# Antibody design against an Acinetobacter DUF4222 protein

The starting design was an antibody Fv set against a DUF4222 domain-containing protein from Acinetobacter, whose sequence here may cover just one domain. All structures and binding effects below were computed, and none was measured.

Target: MLEQSEKYDFLIGDVVVLTKQCRNFYSNDLFEIKGKATQRLWSIKSSNHLIIVATNEIRSASVAELQAKRRLTKAEQALAEVS

Starting design: VH: QVQLPESGPRLVKPSETLSLTCSVSGESINNDKEWWTWIRQHPGKGLEWIGNIGPDDDTNYSPSLKTRLTISIDTSKNQFYLRLNSATAADTAVYYCARDSEITYGDIYPYFAMDVWGQGTTVTVSS VL: DIVMTQSPLSLPVTPGEPASISCRSSQSSLDEEGFLGFDWYLQKPGQSPQLLIYLASRRASGVPDRFSGSGSGTYFTLKISRVEAEDVGVYYCMQESVDENTFGQGTKVEIK

Computed backbone of the complex, before any changes:
Amino acid sequence: MLEQSEKYDFLIGDVVVLTKQCRNFYSNDLFEIKGKATQRLWSIKSSNHLIIVATNEIRSASVAELQAKRRLTKAEQALAEVS
Amino acid sequence: QVQLPESGPRLVKPSETLSLTCSVSGESINNDKEWWTWIRQHPGKGLEWIGNIGPDDDTNYSPSLKTRLTISIDTSKNQFYLRLNSATAADTAVYYCARDSEITYGDIYPYFAMDVWGQGTTVTVSS
Amino acid sequence: DIVMTQSPLSLPVTPGEPASISCRSSQSSLDEEGFLGFDWYLQKPGQSPQLLIYLASRRASGVPDRFSGSGSGTYFTLKISRVEAEDVGVYYCMQESVDENTFGQGTKVEIK
């Protein structure tokens, strides 16, 4: 479970997943930050997609998500964190 | 219809803080989608972007003003603010606020543009 | 710092004739696949600025189809196919980059 109150800066190569704010596109892929398009927009790539998203449409992938190689639900992340 | 009146002191003394309020009417500020922007126009000159604030209080500031600049938002008052410390005569300008809305919603990707502007307020920095 | 250079700075026009304004950025476009973060604004006499073109080429709501935008990389153009008296004012290009947003100096369009 992630805190949503803090500003987040991403770096090229960071692994991210889509958040619920991303309404234009649905995927459980892990994405890699390819670059910043503007102050507010990012270019991200997975094995299946290359898309442009806003900052609040992504978040860092958790360790559990990196291991699963996909975005996890809150319940799935909670189970992985208990291990 | 959305309106963005700017308000604050019209005269600021050198070294003091320039403080302005943009009051949003006609809609509620949406903290997870919209950006809110400050722009100024020096006498007889063009437009200068100052900075913006968006989701999760994410801010971007003009590099030339960054060390003196704070932009903040209060959704309960439906307002956002500009503070510019250590004012000088070079800060004399008309100040505009703008709504920086997602203009391509549901199209290709989120793109933001300043589609609504305030009427502007003149601030003079002088002793 | 990014410098946006508009040309011309002053553009006297005759109604009914075409007009063209260019904008050149000191920095290259961010993405080869699109023109991200490039807009045009019009400030009519005595008014606040208004959005005219976004994403280099898309007209904002209510903007007549005589306005068109184009360009790529560091060079962008706004064209008015047939100027009308209501088109007078100062036109500004703006680039959104990773570091800052920058307006051009403005092009004053006026009836000669």
């Amino acid at each position: 479970m992630l805190e949503q109150s803090e500003k987040y800066d991403f770096l090229i190569g960071d692994v991210v997943v889509l958040t619920k704010q991303c309404r234009n596109f649905y995927s459980n892929d892990l994405f890699e930050i390819k670059g910043k398009a503007t102050q507010r927009l990012w270019s991200i790539k997975s094995s299946n997609h290359l898309i442009i998203v806003a900052t609040n449409e992504i978040r860092s992938a958790s360790v559990a998500e990196l291991q699963a190689k996909r975005r996890l639900t809150k319940a799935e992340q909670a189970l992985a964190e208990v291990s | 219809q959305v309106q963005l009146p700017e308000s604050g002191p019209r005269l600021v003394k050198p070294s003091e803080t320039l403080s302005l309020t943009c009051s949003v009417s006609g809609e509620s500020i949406n903290n997870d989608k919209e950006w809110w922007t400050w722009i100024r126009q020096h006498p007889g000159k063009g437009l200068e972007w100052i900075g913006n604030i968006g989701p999760d209080d994410d801010t971007n500031y003009s590099p030339s003003l960054k060390t003196r600049l704070t932009i903040s938002i209060d959704t309960s008052k439906n307002q956002f603010y500009l503070r510019l410390n250590s004012a000088t005569a070079a800060d004399t300008a008309v100040y505009y606020c703008a709504r920086d809305s997602e203009i391509t919603y549901g199209d290709i990707y989120p793109y933001f543009a300043m589609d609504v502007w305030g009427q502007g307020t003149t601030v003079t920095v002088s002793s | 710092d990014i410098v946006m250079t508009q040309s011309p700075l002053s553009l006297p026009v005759t109604p009914g004739e075409p007009a063209s304004i260019s904008c050149r950025s000191s920095q290259s476009s961010l993405d080869e696949e699109g023109f991200l973060g490039f807009d045009w604004y019009l400030q009519k006499p005595g008014q606040s600025p208004q959005l005219l073109i976004y994403l280099a080429s898309r007209r904002a709501s209510g903007v007549p189809d005589r306005f068109s935008g184009s360009g790529s990389g560091t060079y962008f153009t706004l064209k008015i196919s047939r100027v009308e008296a209501e088109d007078v004012g100062v036109y500004y290009c703006m680039q959104e980059s990773v570091d800052e947003n920058t307006f051009g100096q403005g092009t004053k369009v006026e009836i000669k």

HC and LC mark the antibody's heavy and light chains, each numbered sequentially. CDR-L3 lay along target K36 to Q39, while LC E96, HC D100, HC W35 and HC F112 surrounded target R40. CDR-H3 also reached target N24, L41, I52 and A54, and CDR-L1 touched target L50.

## Trial 1

L to F at LC position 30 replaced a CDR-L1 residue with no steady target contact. The swap was predicted to be helpful and was kept. The ring packed against target A37 and S43, probably reaching a strand surface that leucine had left uncovered.

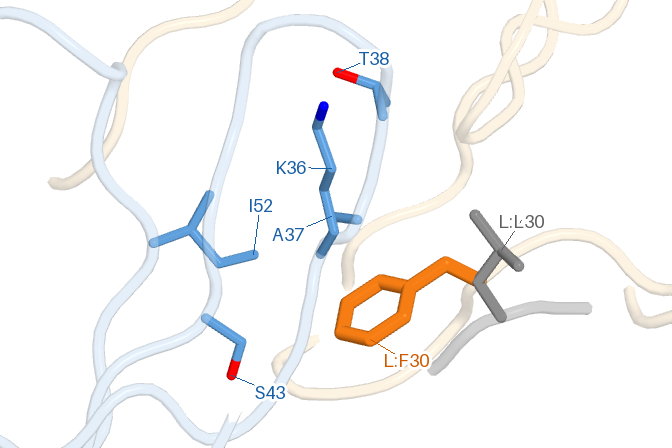
L to F at LC position 30 near target A37 and S43, with the old side chain gray, the new one orange and target residues blue. The close-ups each come from a single predicted structure, whose polar contacts are dashed; only those that persist from model to model count as bonds in the text.

## Trial 2

Two CDR-H3 swaps came together: Y to I at HC position 109, which had touched target I52, and P to D at HC position 110, which had touched target L41 and V53. The pair was predicted to boost binding and was carried forward.

HC I109 nestled against target N24, F25, I51 and V53, and both new residues formed backbone hydrogen bonds with target I52. Isoleucine suits strands, and removing proline frees a backbone NH. Better strand pairing may therefore have outweighed placing HC D110 near the like-charged target E57, though neither swap was tested alone.

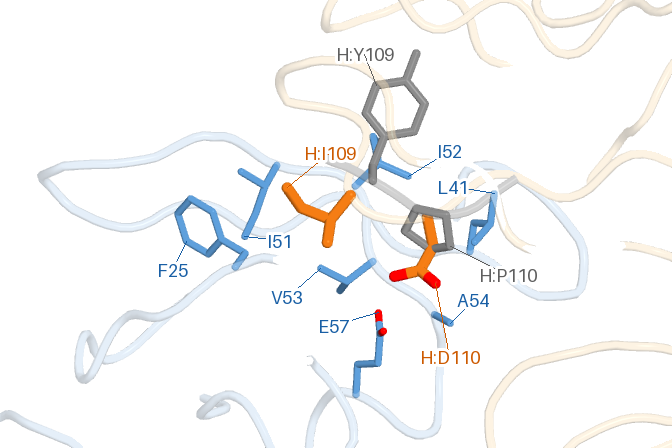
Y to I at HC position 109 and P to D at 110, near target F25, I52, V53 and E57.

## Trial 3

CDR-L3 received E to R at LC position 96 and V to A at 98. The glutamate had touched target T38 and formed a salt bridge with target R40, while the valine had rested on target K36 and T38. The predicted effect was strongly negative, and both were discarded. No reliable binding pose emerged. Repulsion from target R40 is a plausible cause, but the pairing leaves this unproven.

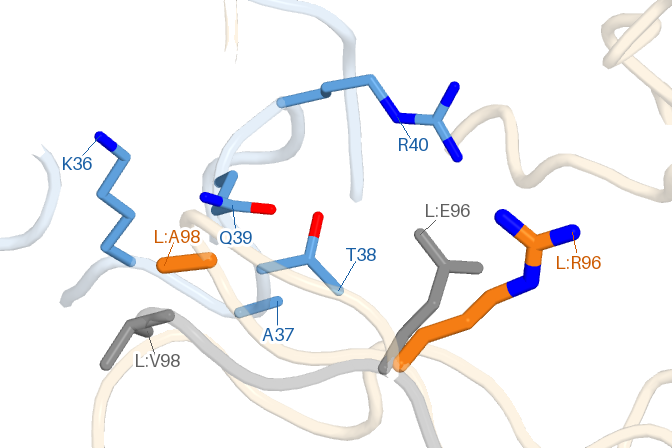
E to R at LC position 96 and V to A at 98, overlaid on the earlier pose near target K36, T38 and R40.

## Trial 4

The swaps were W to Y at HC position 35, I to V at 108 and F to E at 112. They had contacted, respectively, target R40, target I52, and target R40, L41 and A54. Together they were predicted to be very harmful and were dropped.

HC Y35 still touched target R40, and HC E112 formed a salt bridge with it, but HC D100 lost its own. Position 112 no longer covered target L41 or A54, and HC V108 only grazed target I52. The new charge pair apparently could not repay the lost nonpolar packing.

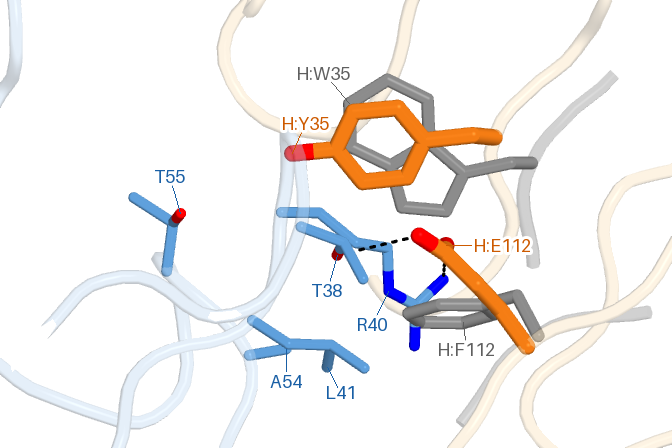
W to Y at HC position 35 and F to E at 112, near target R40, L41 and A54.

## Trial 5

This trial combined D to L at HC position 32, T to E at HC position 59 and F to Q at LC position 30. The aspartate had contacted target Q21, R23 and N56, the threonine's backbone had bonded to target K7, and the phenylalanine had covered target A37, S43 and I52. The set was predicted to diminish binding and was rejected.

HC L32 kept only the backbone bond to target N56, losing the R23 salt bridge. HC E59 hardly reached target K7, and LC Q30 made no lasting contact. Losing the ring from trial 1 probably contributed.

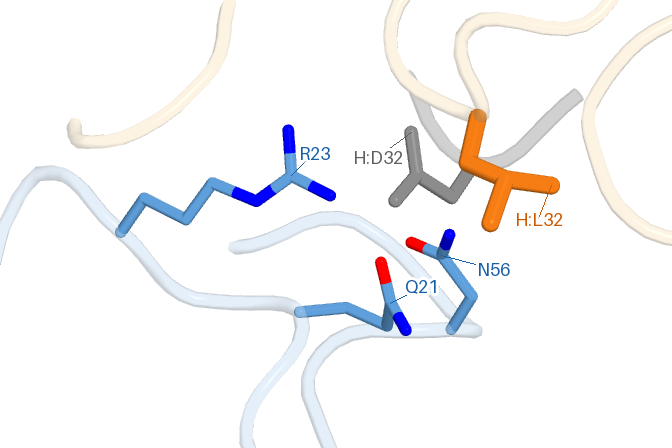
D to L at HC position 32, near target Q21, R23 and N56.

## Trial 6

N to S at HC position 60 accompanied D to S at LC position 99. Both old residues had met target Q39, the former by packing and the latter through a backbone hydrogen bond. The pair was predicted to be harmless but offered no gain and was not kept. HC S60 gained a hydrogen bond to target Q39 as LC S99 drew away, perhaps an even trade.

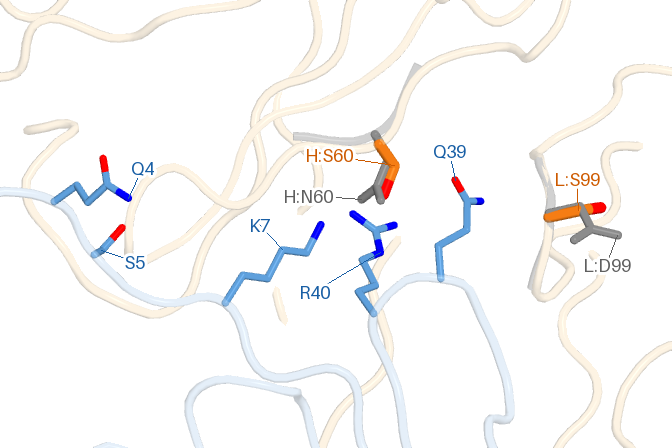
N to S at HC position 60 and D to S at LC position 99, near target K7 and Q39.

## Trial 7

F to W at LC position 35 replaced a ring lying on target A37, T38, L41 and I52. N to L at LC position 101 replaced a residue that only brushed target Q39. The predicted effect was negative, so neither stayed. LC W35 lost target A37, and LC L101 remained marginal. The larger ring may have fitted poorly, but new hydrogen bonds appeared elsewhere and the contacts give no clear explanation.

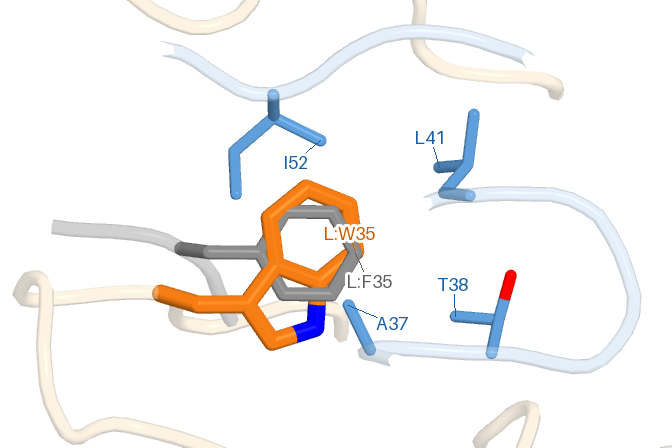
F to W at LC position 35, near target A37, T38, L41 and I52.

## Trial 8

D to R at HC position 107 changed a residue whose backbone paired with target I52. Predicted binding held level, and the swap was not adopted. Arginine kept that bond and touched target I51, while HC D110 lost target V53. A backbone contact can plausibly tolerate either charge.

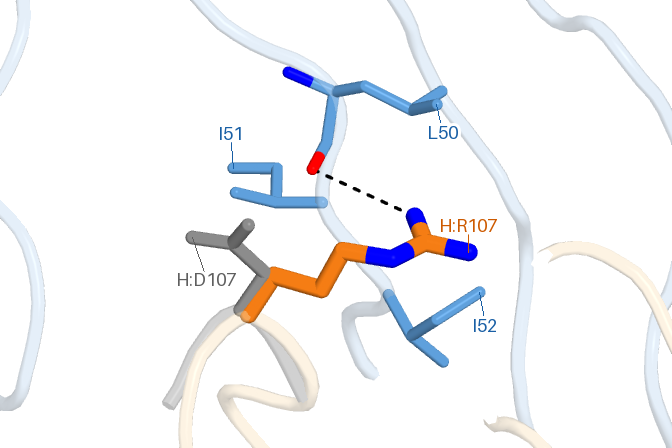
D to R at HC position 107, near target L50, I51 and I52.

## Trial 9

E to N at LC position 33 was paired with V to A at LC position 98. The glutamate had hydrogen-bonded to target S43 and touched target L50, and the valine had touched target K36 and T38. The predicted effect was neutral, leaving the best design so far unchanged.

LC N33 retained its predecessor's contacts, bonded to the target L50 backbone and reached target I52. LC A98 lost target T38. Tolerance of this alanine suggests that the arginine was the main problem in trial 3.

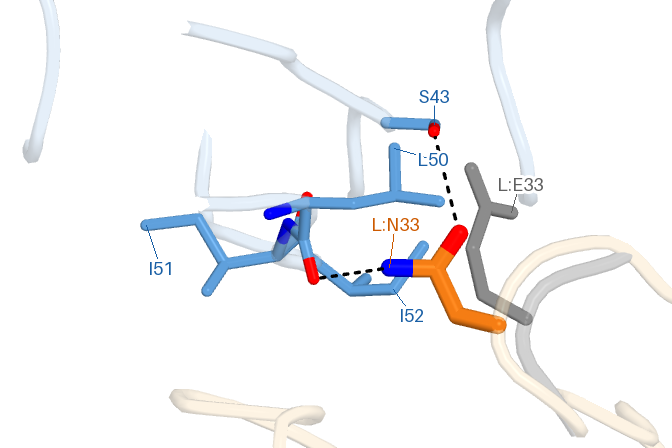
E to N at LC position 33, near target S43, L50 and I52.

## Trial 10

D to E at LC position 99 lengthened a residue with a backbone hydrogen bond to target Q39. It was predicted to make little difference and was set aside. The bond survived, probably because it did not depend on side-chain length.

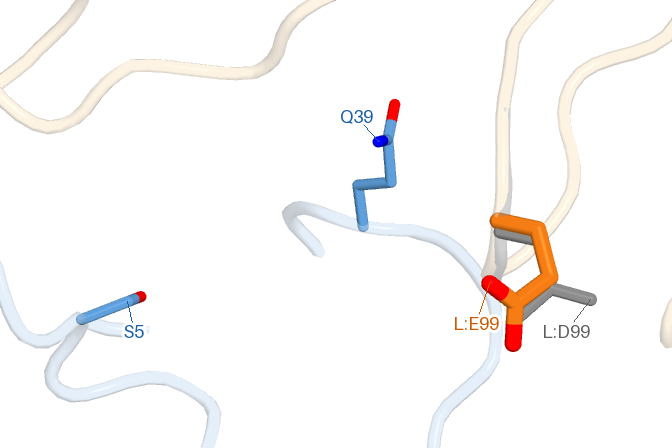
D to E at LC position 99, near target S5 and Q39.

## Trial 11

V to L at LC position 98 and D to G at 99 altered the contacts with target K36 and T38 and with target Q39, respectively. The pair was predicted to diminish binding sharply and was discarded. The model could not place the antibody with confidence. Since other swaps at both positions had been tolerated, leucine's bulk or glycine's flexibility may have upset the loop.

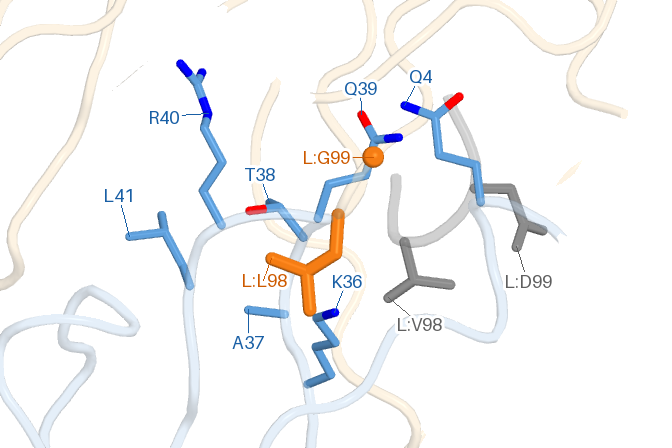
V to L at LC position 98 and D to G at 99, overlaid on the earlier pose near target K36, T38 and Q39.

## Trial 12

E to R at LC position 33 reversed the charge beside target S43 and L50. This swap was predicted to be severely harmful and was rejected. No dependable pose was found. Asparagine had been tolerated, so a negative charge seems unnecessary. Arginine was more likely too long, or repelled by this lysine-rich region.

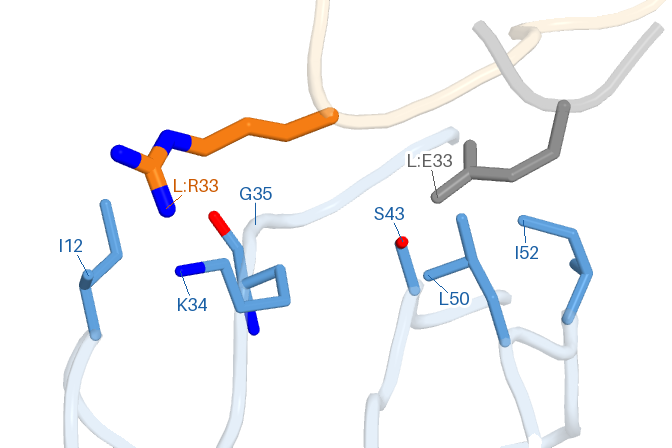
E to R at LC position 33, overlaid on the earlier pose near target K34, S43 and L50.

## Trial 13

S to E at LC position 97 changed a residue paired backbone to backbone with target Q39. It was predicted to be harmless, without benefit, and was not retained. The bond persisted, although LC V98 lost target T38. The side chain probably pointed away from the target.

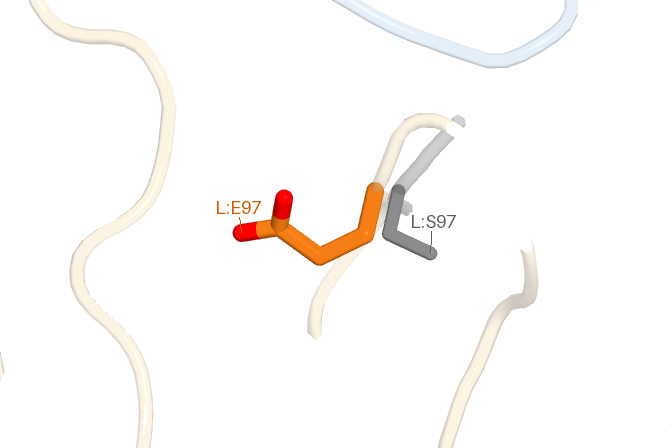
S to E at LC position 97, with no target residue close enough to be drawn.

## Trial 14

D to R at HC position 107 returned, alongside I to Y at HC position 108 and E to A at LC position 100. The old HC residues had met target I52 through backbone bonding and packing, respectively, while the glutamate had scarcely touched target Q39. The predicted effect was positive, and this became the best design so far.

HC R107 added packing and a hydrogen bond to target L50, HC Y108 lay on target I52, and LC A100 stayed peripheral. CDR-L1 shifted too: LC S29 bonded to the target A37 backbone, and LC F30 moved toward target K34 and G35. Arginine alone had been neutral, so the gain presumably required one or both companions.

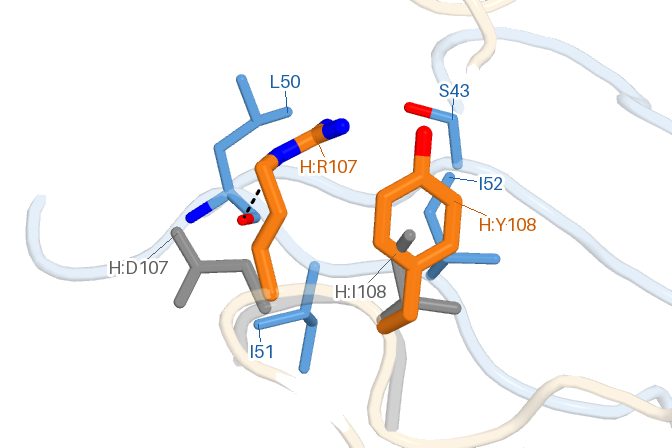
D to R at HC position 107 and I to Y at 108, near target L50, I51 and I52.

## Trial 15

The swaps were N to A at HC position 60, S to A at LC position 29 and E to P at LC position 96. The asparagine had contacted target K7 and Q39, and the serine target A37. The glutamate had hydrogen-bonded to target T38 and Q39 and paired with target R40. The set was predicted to be very harmful and was dropped. No trustworthy pose remained. Losing LC E96 is a likely contributor, echoing trial 3, but all three swaps removed polar groups.

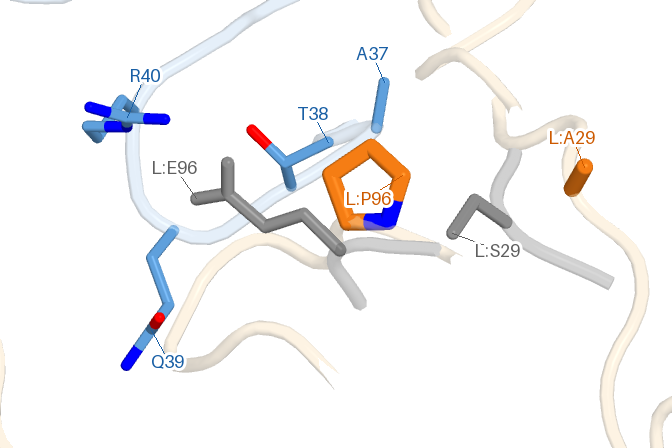
E to P at LC position 96 and S to A at 29, overlaid on the earlier pose near target A37, T38, Q39 and R40.

## Trial 16

D to G at HC position 32 replaced the salt-bridge partner of target R23. Predicted binding barely moved, and the swap was not kept. Glycine only skimmed target Q21 and N56, while LC F35 regained target L41. The bridge therefore seems dispensable, which points toward the other swaps in trial 5.

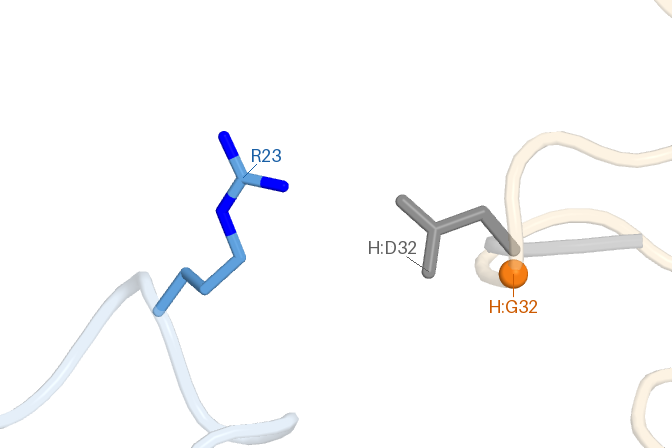
D to G at HC position 32, near target R23.

## Final design and target preferences

The best design overall came from trial 14 and was predicted to bind far better than the start, with a confidently modelled interface. It carried LC F30 and A100, and HC R107, Y108, I109 and D110.

Final design: VH: QVQLPESGPRLVKPSETLSLTCSVSGESINNDKEWWTWIRQHPGKGLEWIGNIGPDDDTNYSPSLKTRLTISIDTSKNQFYLRLNSATAADTAVYYCARDSEITYGRYIDYFAMDVWGQGTTVTVSS VL: DIVMTQSPLSLPVTPGEPASISCRSSQSSFDEEGFLGFDWYLQKPGQSPQLLIYLASRRASGVPDRFSGSGSGTYFTLKISRVEAEDVGVYYCMQESVDANTFGQGTKVEIK

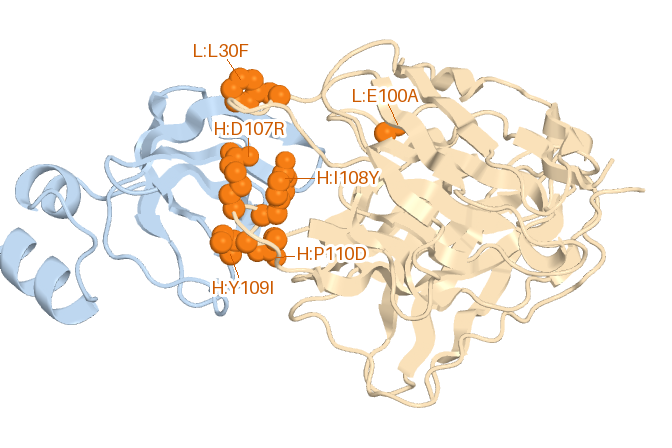
The final complex, with the target pale blue, the binder pale orange and side chains that differ from the start as orange spheres.

The predictions favor a CDR-H3 that pairs its backbone with target I52 and sets a branched hydrophobic residue, HC I109, against target F25, I51 and V53. They also favor phenylalanine at LC 30 over the strand face near target S43, and keeping LC F35 beside target A37 and T38. Target R40 appears best served by acidic LC E96 and HC D100 together with aromatic HC W35 and F112.

Backbone contacts with target Q39 left room for different polar side chains at LC 97 and 99, and the salt bridge to target R23 looked optional. The clearest swap to avoid is arginine at LC 33. On evidence from combined swaps, the predictions also disfavor arginine or proline at LC 96, glutamate at HC 112, and leucine at LC 98 together with glycine at LC 99.